# Varying a nanobody against CysO, round by round

The starting design is a 123-residue nanobody modelled against CysO, a bacterial sulfur carrier protein. All structures here are computer-generated, and every effect on binding is predicted from them rather than measured.

Target sequence: MPRVFIPPLLQRFTSGEDFVEIEGSTVREVVQNLEVEYPGIRDRICQEDRINPGIAVAVDGQISNEGMRRKVGPDSELQFIPAIGGG

Starting nanobody: QLQLQESGPGLVKPSETLSLTCTVSGGSVSDRDAVSGWIRQPPGKGLEWIGHIYGGRGTYYNPSLENRVTISVDTSKNQFSLKLSSVTAADTAVYYCARQDEEDMFSGGPIVRGQGTLVTVSS

Numbering runs sequentially along each chain, not by an antibody scheme. The binder's framework residues Leu47 and Trp49 form backbone hydrogen bonds with target Ile63 and Gly61. In the binding loop CDR2, Tyr54, Arg57 and Tyr60 gather around target Pro8. In CDR3, Met105 and Phe106 cover a largely hydrophobic patch that includes target Pro7, Leu9, Ile55 and Pro82.

Each round mutates the best design so far, called the parent.

## Round 1: p.Glu103Val + p.Met105Tyr

Scoring p.Glu103Val + p.Met105Tyr suggests essentially unchanged binding. Val103 gives up a salt bridge to target Arg44. Tyr105 keeps methionine's contacts with target Pro7 and Ile55, loses Ile81 and Pro82, and adds a backbone hydrogen bond to Gly54. Gains and losses may cancel, and the parent stays.

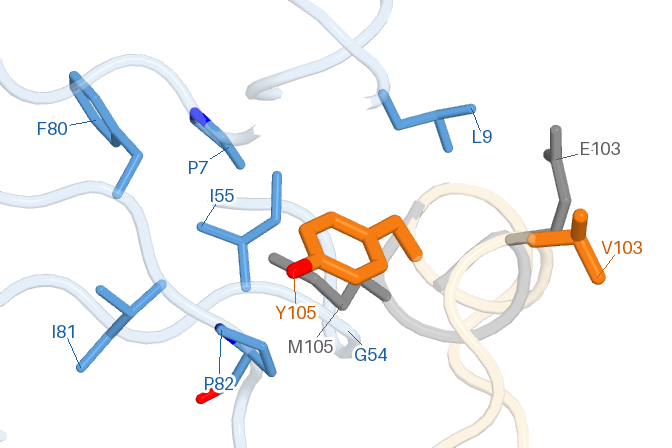
p.Glu103Val + p.Met105Tyr, with old side chains gray, new ones orange, and target residues including Pro7, Leu9, Gly54 and Ile55 blue. Dashes in these pictures mark polar contacts in a single prediction; only those that persist from model to model count as bonds in the text.

## Round 2: p.Tyr54His

Next to the parent, the p.Tyr54His variant is predicted to bind worse. Tyrosine touches target Phe5 and Pro8, whereas histidine reaches only Pro8. The smaller, more polar ring probably covers this nonpolar surface less well.

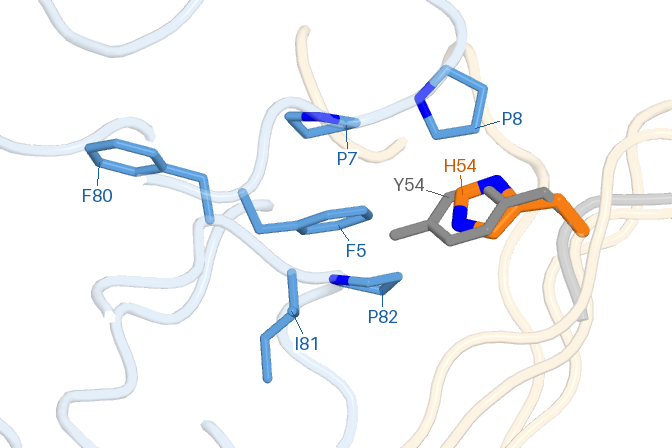
p.Tyr54His beside target Phe5, Pro8 and Pro82.

## Round 3: p.Gly55Asn

Following p.Gly55Asn, the target is predicted to be bound better than by the parent. Neither glycine nor asparagine makes a lasting target contact from this CDR2 position, so the contacts do not explain the gain. This variant becomes the parent.

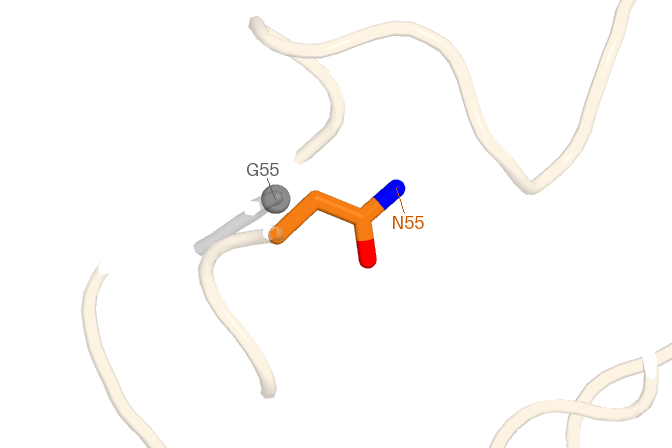
p.Gly55Asn, with no target residue near enough to be drawn.

## Round 4: p.Arg57Leu + p.Met105Asn

The pair p.Arg57Leu + p.Met105Asn is expected to weaken binding greatly. Leu57 still meets target Pro8, but Asn105 trades methionine's contacts with target Pro7, Ile55, Ile81 and Pro82 for a hydrogen bond from its backbone to target Asn52. Binder Glu102 also loses its hydrogen bond to target Leu9. Uncovering the hydrophobic patch is a plausible cost, though either mutation could contribute.

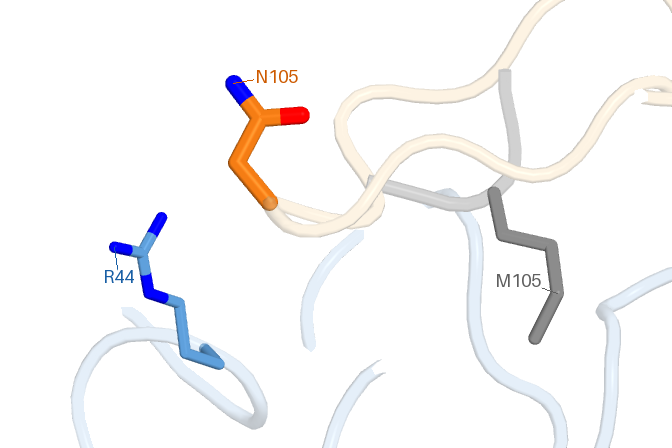
p.Met105Asn near target Arg44, with the old binder laid onto the new pose.

## Round 5: p.Ala98Phe + p.Met105Val

Should the binder carry p.Ala98Phe + p.Met105Val, its computed affinity falls steeply. In CDR3, Phe98 reaches target Pro82 and Ile84, where the parent's alanine has no stable contact. Val105, however, retains only target Ile55. Valine may be too short to replace methionine, or the added ring may crowd the interface.

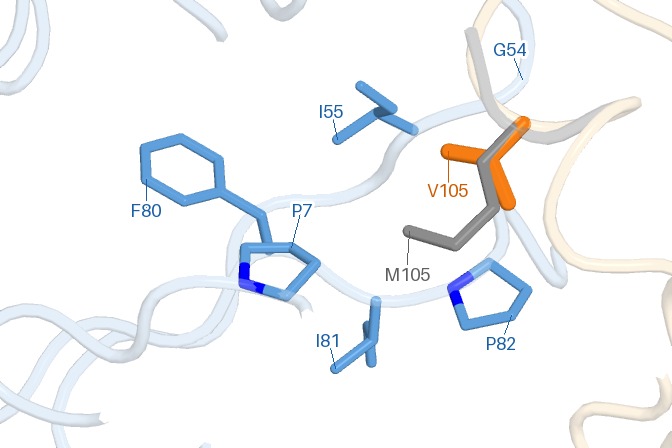
p.Met105Val among target Pro7, Ile55, Ile81 and Pro82.

## Round 6: p.Arg57Val + p.Gln100Lys

Predicted affinity for p.Arg57Val + p.Gln100Lys is severely compromised. Val57 keeps contact with target Pro8, while Lys100 in CDR3 keeps target Pro82 and adds Gly54. These contacts do not account for the drop, although moving a positive charge between loops might matter.

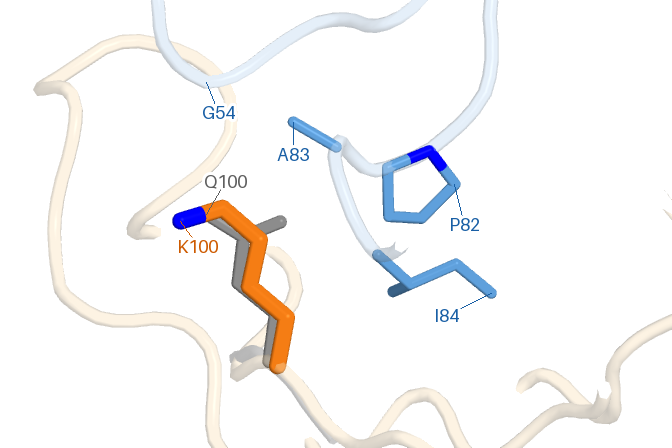
p.Gln100Lys near target Gly54, Pro82, Ala83 and Ile84.

## Round 7: p.Tyr54Leu + p.Tyr60Thr

Evaluating p.Tyr54Leu + p.Tyr60Thr predicts far poorer binding. In the parent, Tyr54 lies against target Phe5 and Pro8, and Tyr60 against target Phe5, Asp18 and Phe19. The variant cannot be placed reliably, so its contacts are unknown. Removing both rings may strip CDR2 of much of its binding surface.

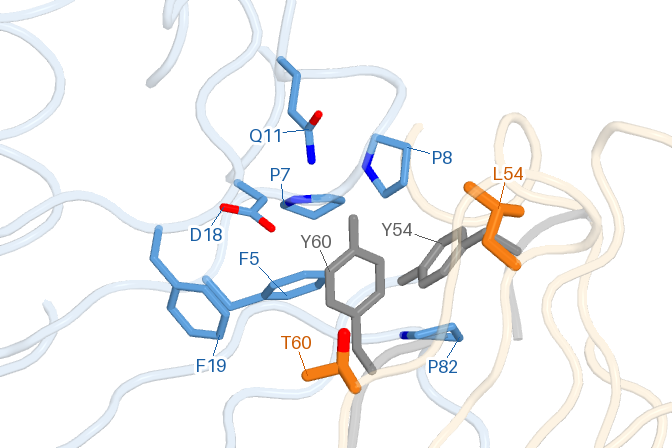
p.Tyr54Leu + p.Tyr60Thr with target Phe5, Pro8, Asp18 and Phe19.

## Round 8: p.Tyr54Val + p.Arg57Met

Compared with the parent, the p.Tyr54Val + p.Arg57Met variant is modelled to bind far worse. Both original side chains touch target Pro8, and the tyrosine also meets target Phe5. No trustworthy arrangement of the complex emerges, leaving the lost ring and the lost charge both under suspicion.

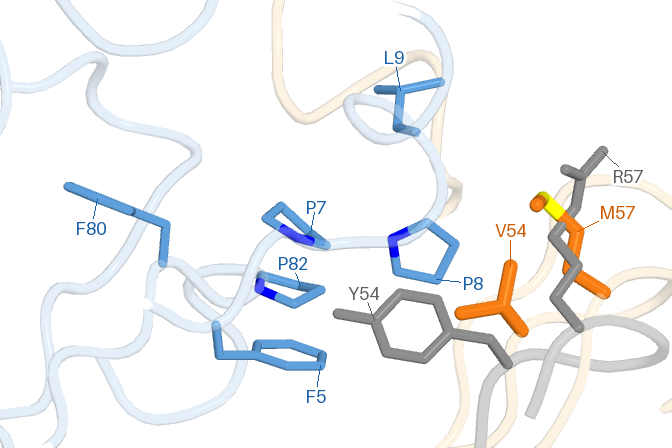
p.Tyr54Val + p.Arg57Met with target Phe5, Pro8 and Leu9.

## Round 9: p.Glu102Ala

After p.Glu102Ala, the target is predicted to be held far more weakly than by the parent. Glu102 in CDR3 touches target Pro8 and Leu9 and hydrogen-bonds to the Leu9 backbone. Alanine still touches Leu9, but its side chain cannot accept a hydrogen bond. Since this mutation stands alone, it points to the glutamate as an anchor, probably through that bond.

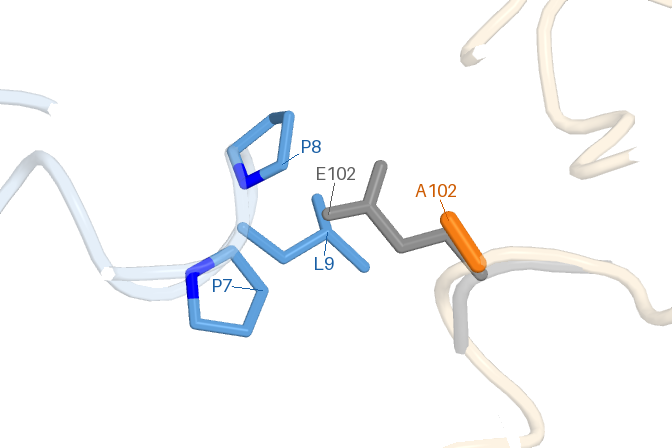
p.Glu102Ala beside target Pro7, Pro8 and Leu9.

## Round 10: p.Gln100Arg + p.Met105Phe

Together, p.Gln100Arg + p.Met105Phe are expected to weaken binding. Arg100 keeps target Pro82 and adds a hydrogen bond to the Gly54 backbone, while Phe105 preserves methionine's partners. Elsewhere, binder Tyr54, Glu102 and Phe106 lose contact with target Phe5, Pro8 and Pro7, respectively. The bulkier pair may fit at its neighbours' expense.

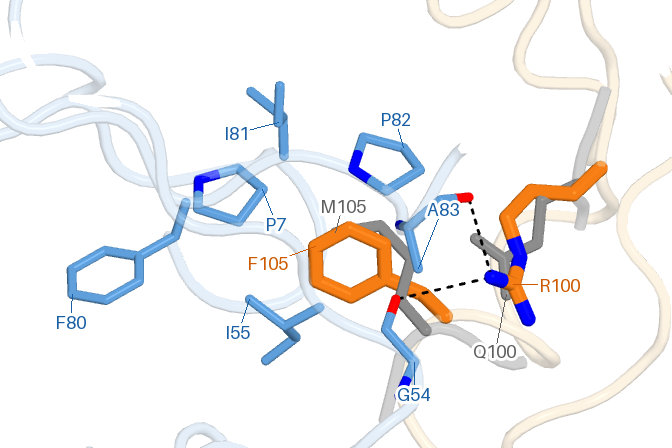
p.Gln100Arg + p.Met105Phe among target Pro7, Gly54, Ile55 and Pro82.

## Round 11: p.Arg57Ile + p.Gln100Met

If the binder carries p.Arg57Ile + p.Gln100Met, its predicted affinity drops sharply. Ile57 remains against target Pro8, and Met100 adds target Ile84 to glutamine's contact with Pro82. The contacts offer no explanation, but this is another poor result for a variant lacking Arg57.

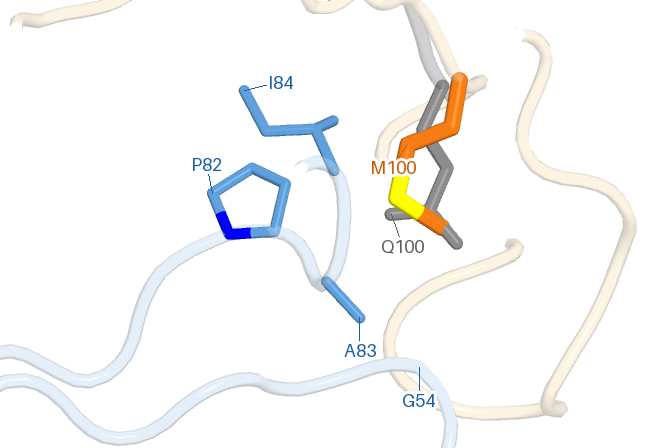
p.Gln100Met near target Gly54, Pro82, Ala83 and Ile84.

## Round 12: p.Val35Ile + p.Tyr60Asn

For p.Val35Ile + p.Tyr60Asn, computed affinity is heavily compromised. Ile35 in CDR1 touches target Pro82 as valine does, although binder His52 loses its contact there. Asn60 keeps target Phe5 and gains a hydrogen bond to Gln79, but gives up Asp18 and Phe19. That bond may be a poor substitute for a broad ring, though neither mutation is tested alone.

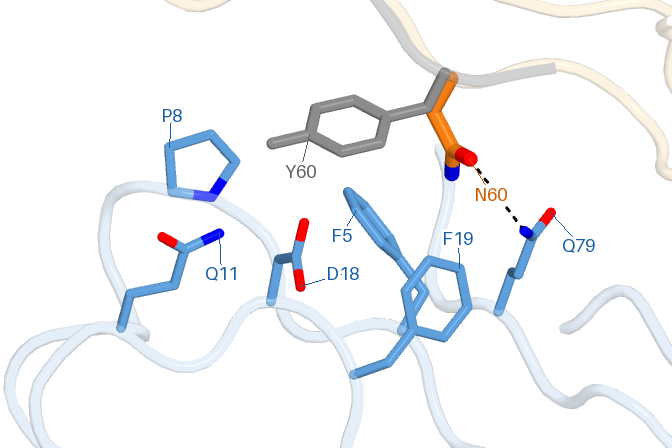
p.Tyr60Asn with target Phe5, Asp18, Phe19 and Gln79.

## Round 13: p.Arg57Tyr

Modelling p.Arg57Tyr suggests poorer binding. Tyrosine keeps arginine's contact with target Pro8 and adds a hydrogen bond to Gln11. Further hydrogen bonds appear elsewhere, while binder Met105 loses target Pro7. The contacts do not clearly explain the preference for arginine, and they show that extra hydrogen bonds guarantee no gain.

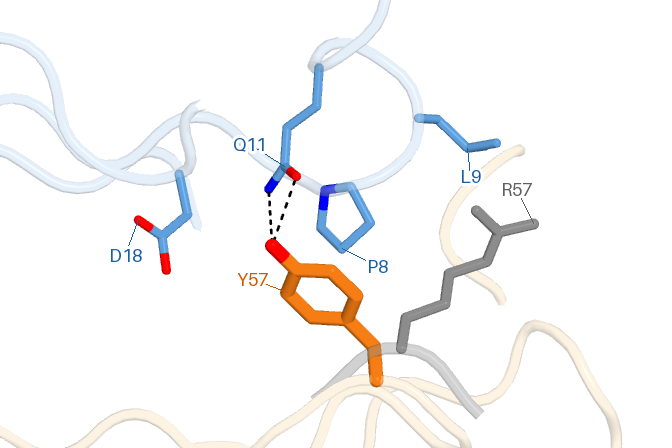
p.Arg57Tyr beside target Pro8, Leu9, Gln11 and Asp18.

## Round 14: p.Tyr54Met + p.Ile111Asp

Set against the parent, the p.Tyr54Met + p.Ile111Asp variant is predicted to bind much worse. Its placement is too uncertain to assign contacts. In the parent, Tyr54 covers target Phe5 and Pro8, and Ile111 in CDR3 rests against target Ala83. Losing the ring could hurt, as could putting a charge beside a nonpolar residue.

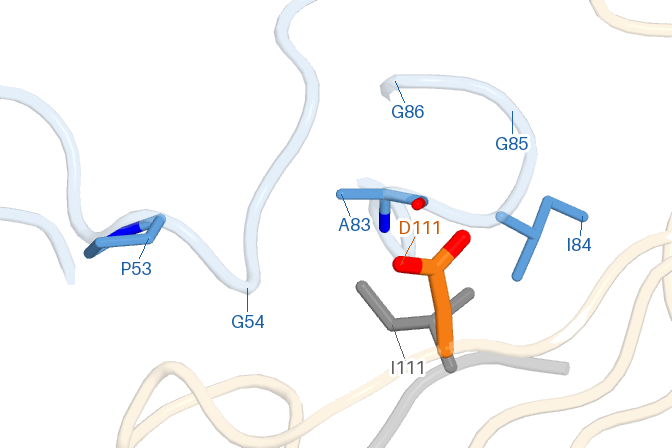
p.Ile111Asp near target Ala83, Ile84 and Gly85.

## Round 15: p.Tyr54Trp + p.Gly108Ser

Following p.Tyr54Trp + p.Gly108Ser, the target is expected to be bound better than by the parent. Trp54 keeps target Phe5 and Pro8 and extends to Pro82. In CDR3, Gly108 only grazes target Gly54, and serine finds no regular partner. Binder Arg113 gains a hydrogen bond to the target Gly85 backbone, while binder Val35 and Glu102 lose target Pro82 and Pro8, respectively.

Flat aromatic faces sit well against proline rings, making tryptophan a plausible contributor, although its effect is not isolated. Both mutations join Asn55 in the new parent.

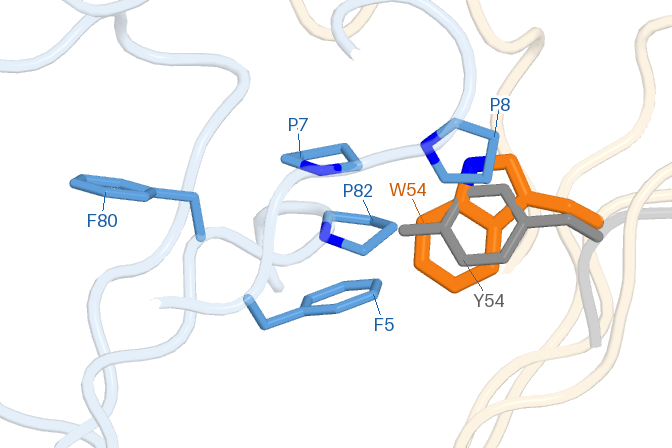
p.Tyr54Trp beside target Phe5, Pro8 and Pro82.

## Round 16: p.Glu102Trp + p.Met105Ile

The combination p.Glu102Trp + p.Met105Ile is expected to weaken binding severely. Trp102 touches target Leu9 and Pro82 but lacks glutamate's hydrogen bond. The binder shifts, and Ile105 leaves methionine's patch for target Leu9, Leu10 and Arg44, while binder Phe106 loses target Leu9, Leu10 and Ile55. Changing both residues appears to unseat CDR3.

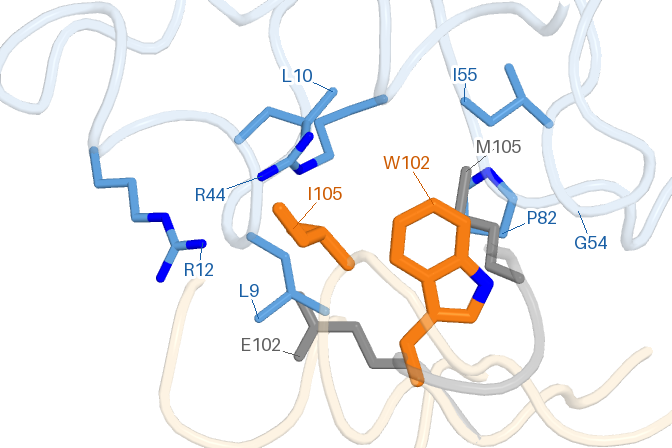
p.Glu102Trp + p.Met105Ile near target Leu9, Leu10, Arg44 and Pro82, with the old binder laid onto the new pose.

## Round 17: p.Gln100Met + p.Ser108Gly

Should the binder carry p.Gln100Met + p.Ser108Gly, its predicted affinity rises. Gln100 only brushes target Gly54, Pro82 and Ala83, whereas Met100 settles against Pro82, which binder Val35 also regains. The restored Gly108, like serine, has no persistent contact.

A flexible nonpolar side chain may suit the proline, but either mutation could supply the gain. Met100 also appears in round 11, so that loss may reflect Ile57 or the different parent. This variant is carried forward.

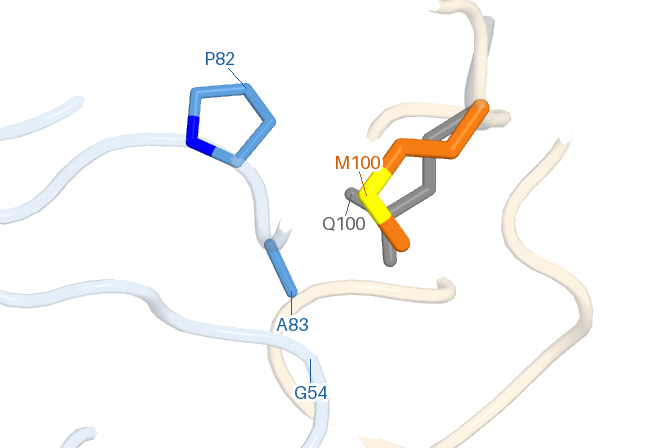
p.Gln100Met beside target Gly54, Pro82 and Ala83.

## The final design: p.Tyr54Trp + p.Gly55Asn + p.Gln100Met

The round 17 variant ranks best overall. It is predicted to bind far better than the start, and its interface is modelled with confidence.

Final nanobody: QLQLQESGPGLVKPSETLSLTCTVSGGSVSDRDAVSGWIRQPPGKGLEWIGHIWNGRGTYYNPSLENRVTISVDTSKNQFSLKLSSVTAADTAVYYCARMDEEDMFSGGPIVRGQGTLVTVSS

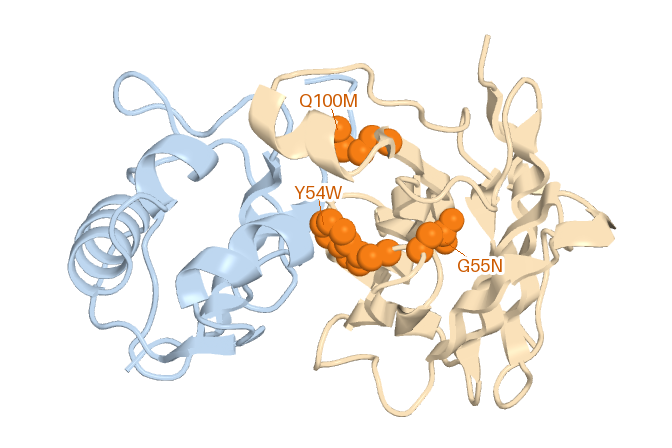
The final complex, with the target pale blue, the binder pale orange, and the side chains from p.Tyr54Trp + p.Gly55Asn + p.Gln100Met as orange spheres.

## What CysO wants from a binder

The predictions favor broad nonpolar cover around target Pro8 and Pro82. On the binder, that means a large aromatic at 54, with tryptophan in the best design, alongside Tyr60 and Met100. They also favor Asn55 and Arg57, for reasons the contacts leave open.

In CDR3, they favor Glu102, which hydrogen-bonds to the target Leu9 backbone, and a long, flexible, hydrophobic Met105 spanning target Pro7, Ile55, Ile81 and Pro82. Tyrosine is tolerated at 105 alongside Val103. Binder Phe106 and the framework residues Leu47 and Trp49 also carry the interface, though no round varies them.

The predictions disfavor smaller side chains at binder position 54 and replacing Arg57 or Glu102. On the weaker evidence of paired mutations, they also discourage small polar residues at 60, short or branched ones at 105, and a negative charge at 111. Above all, they favor adding a contact only when the existing anchors stay in place.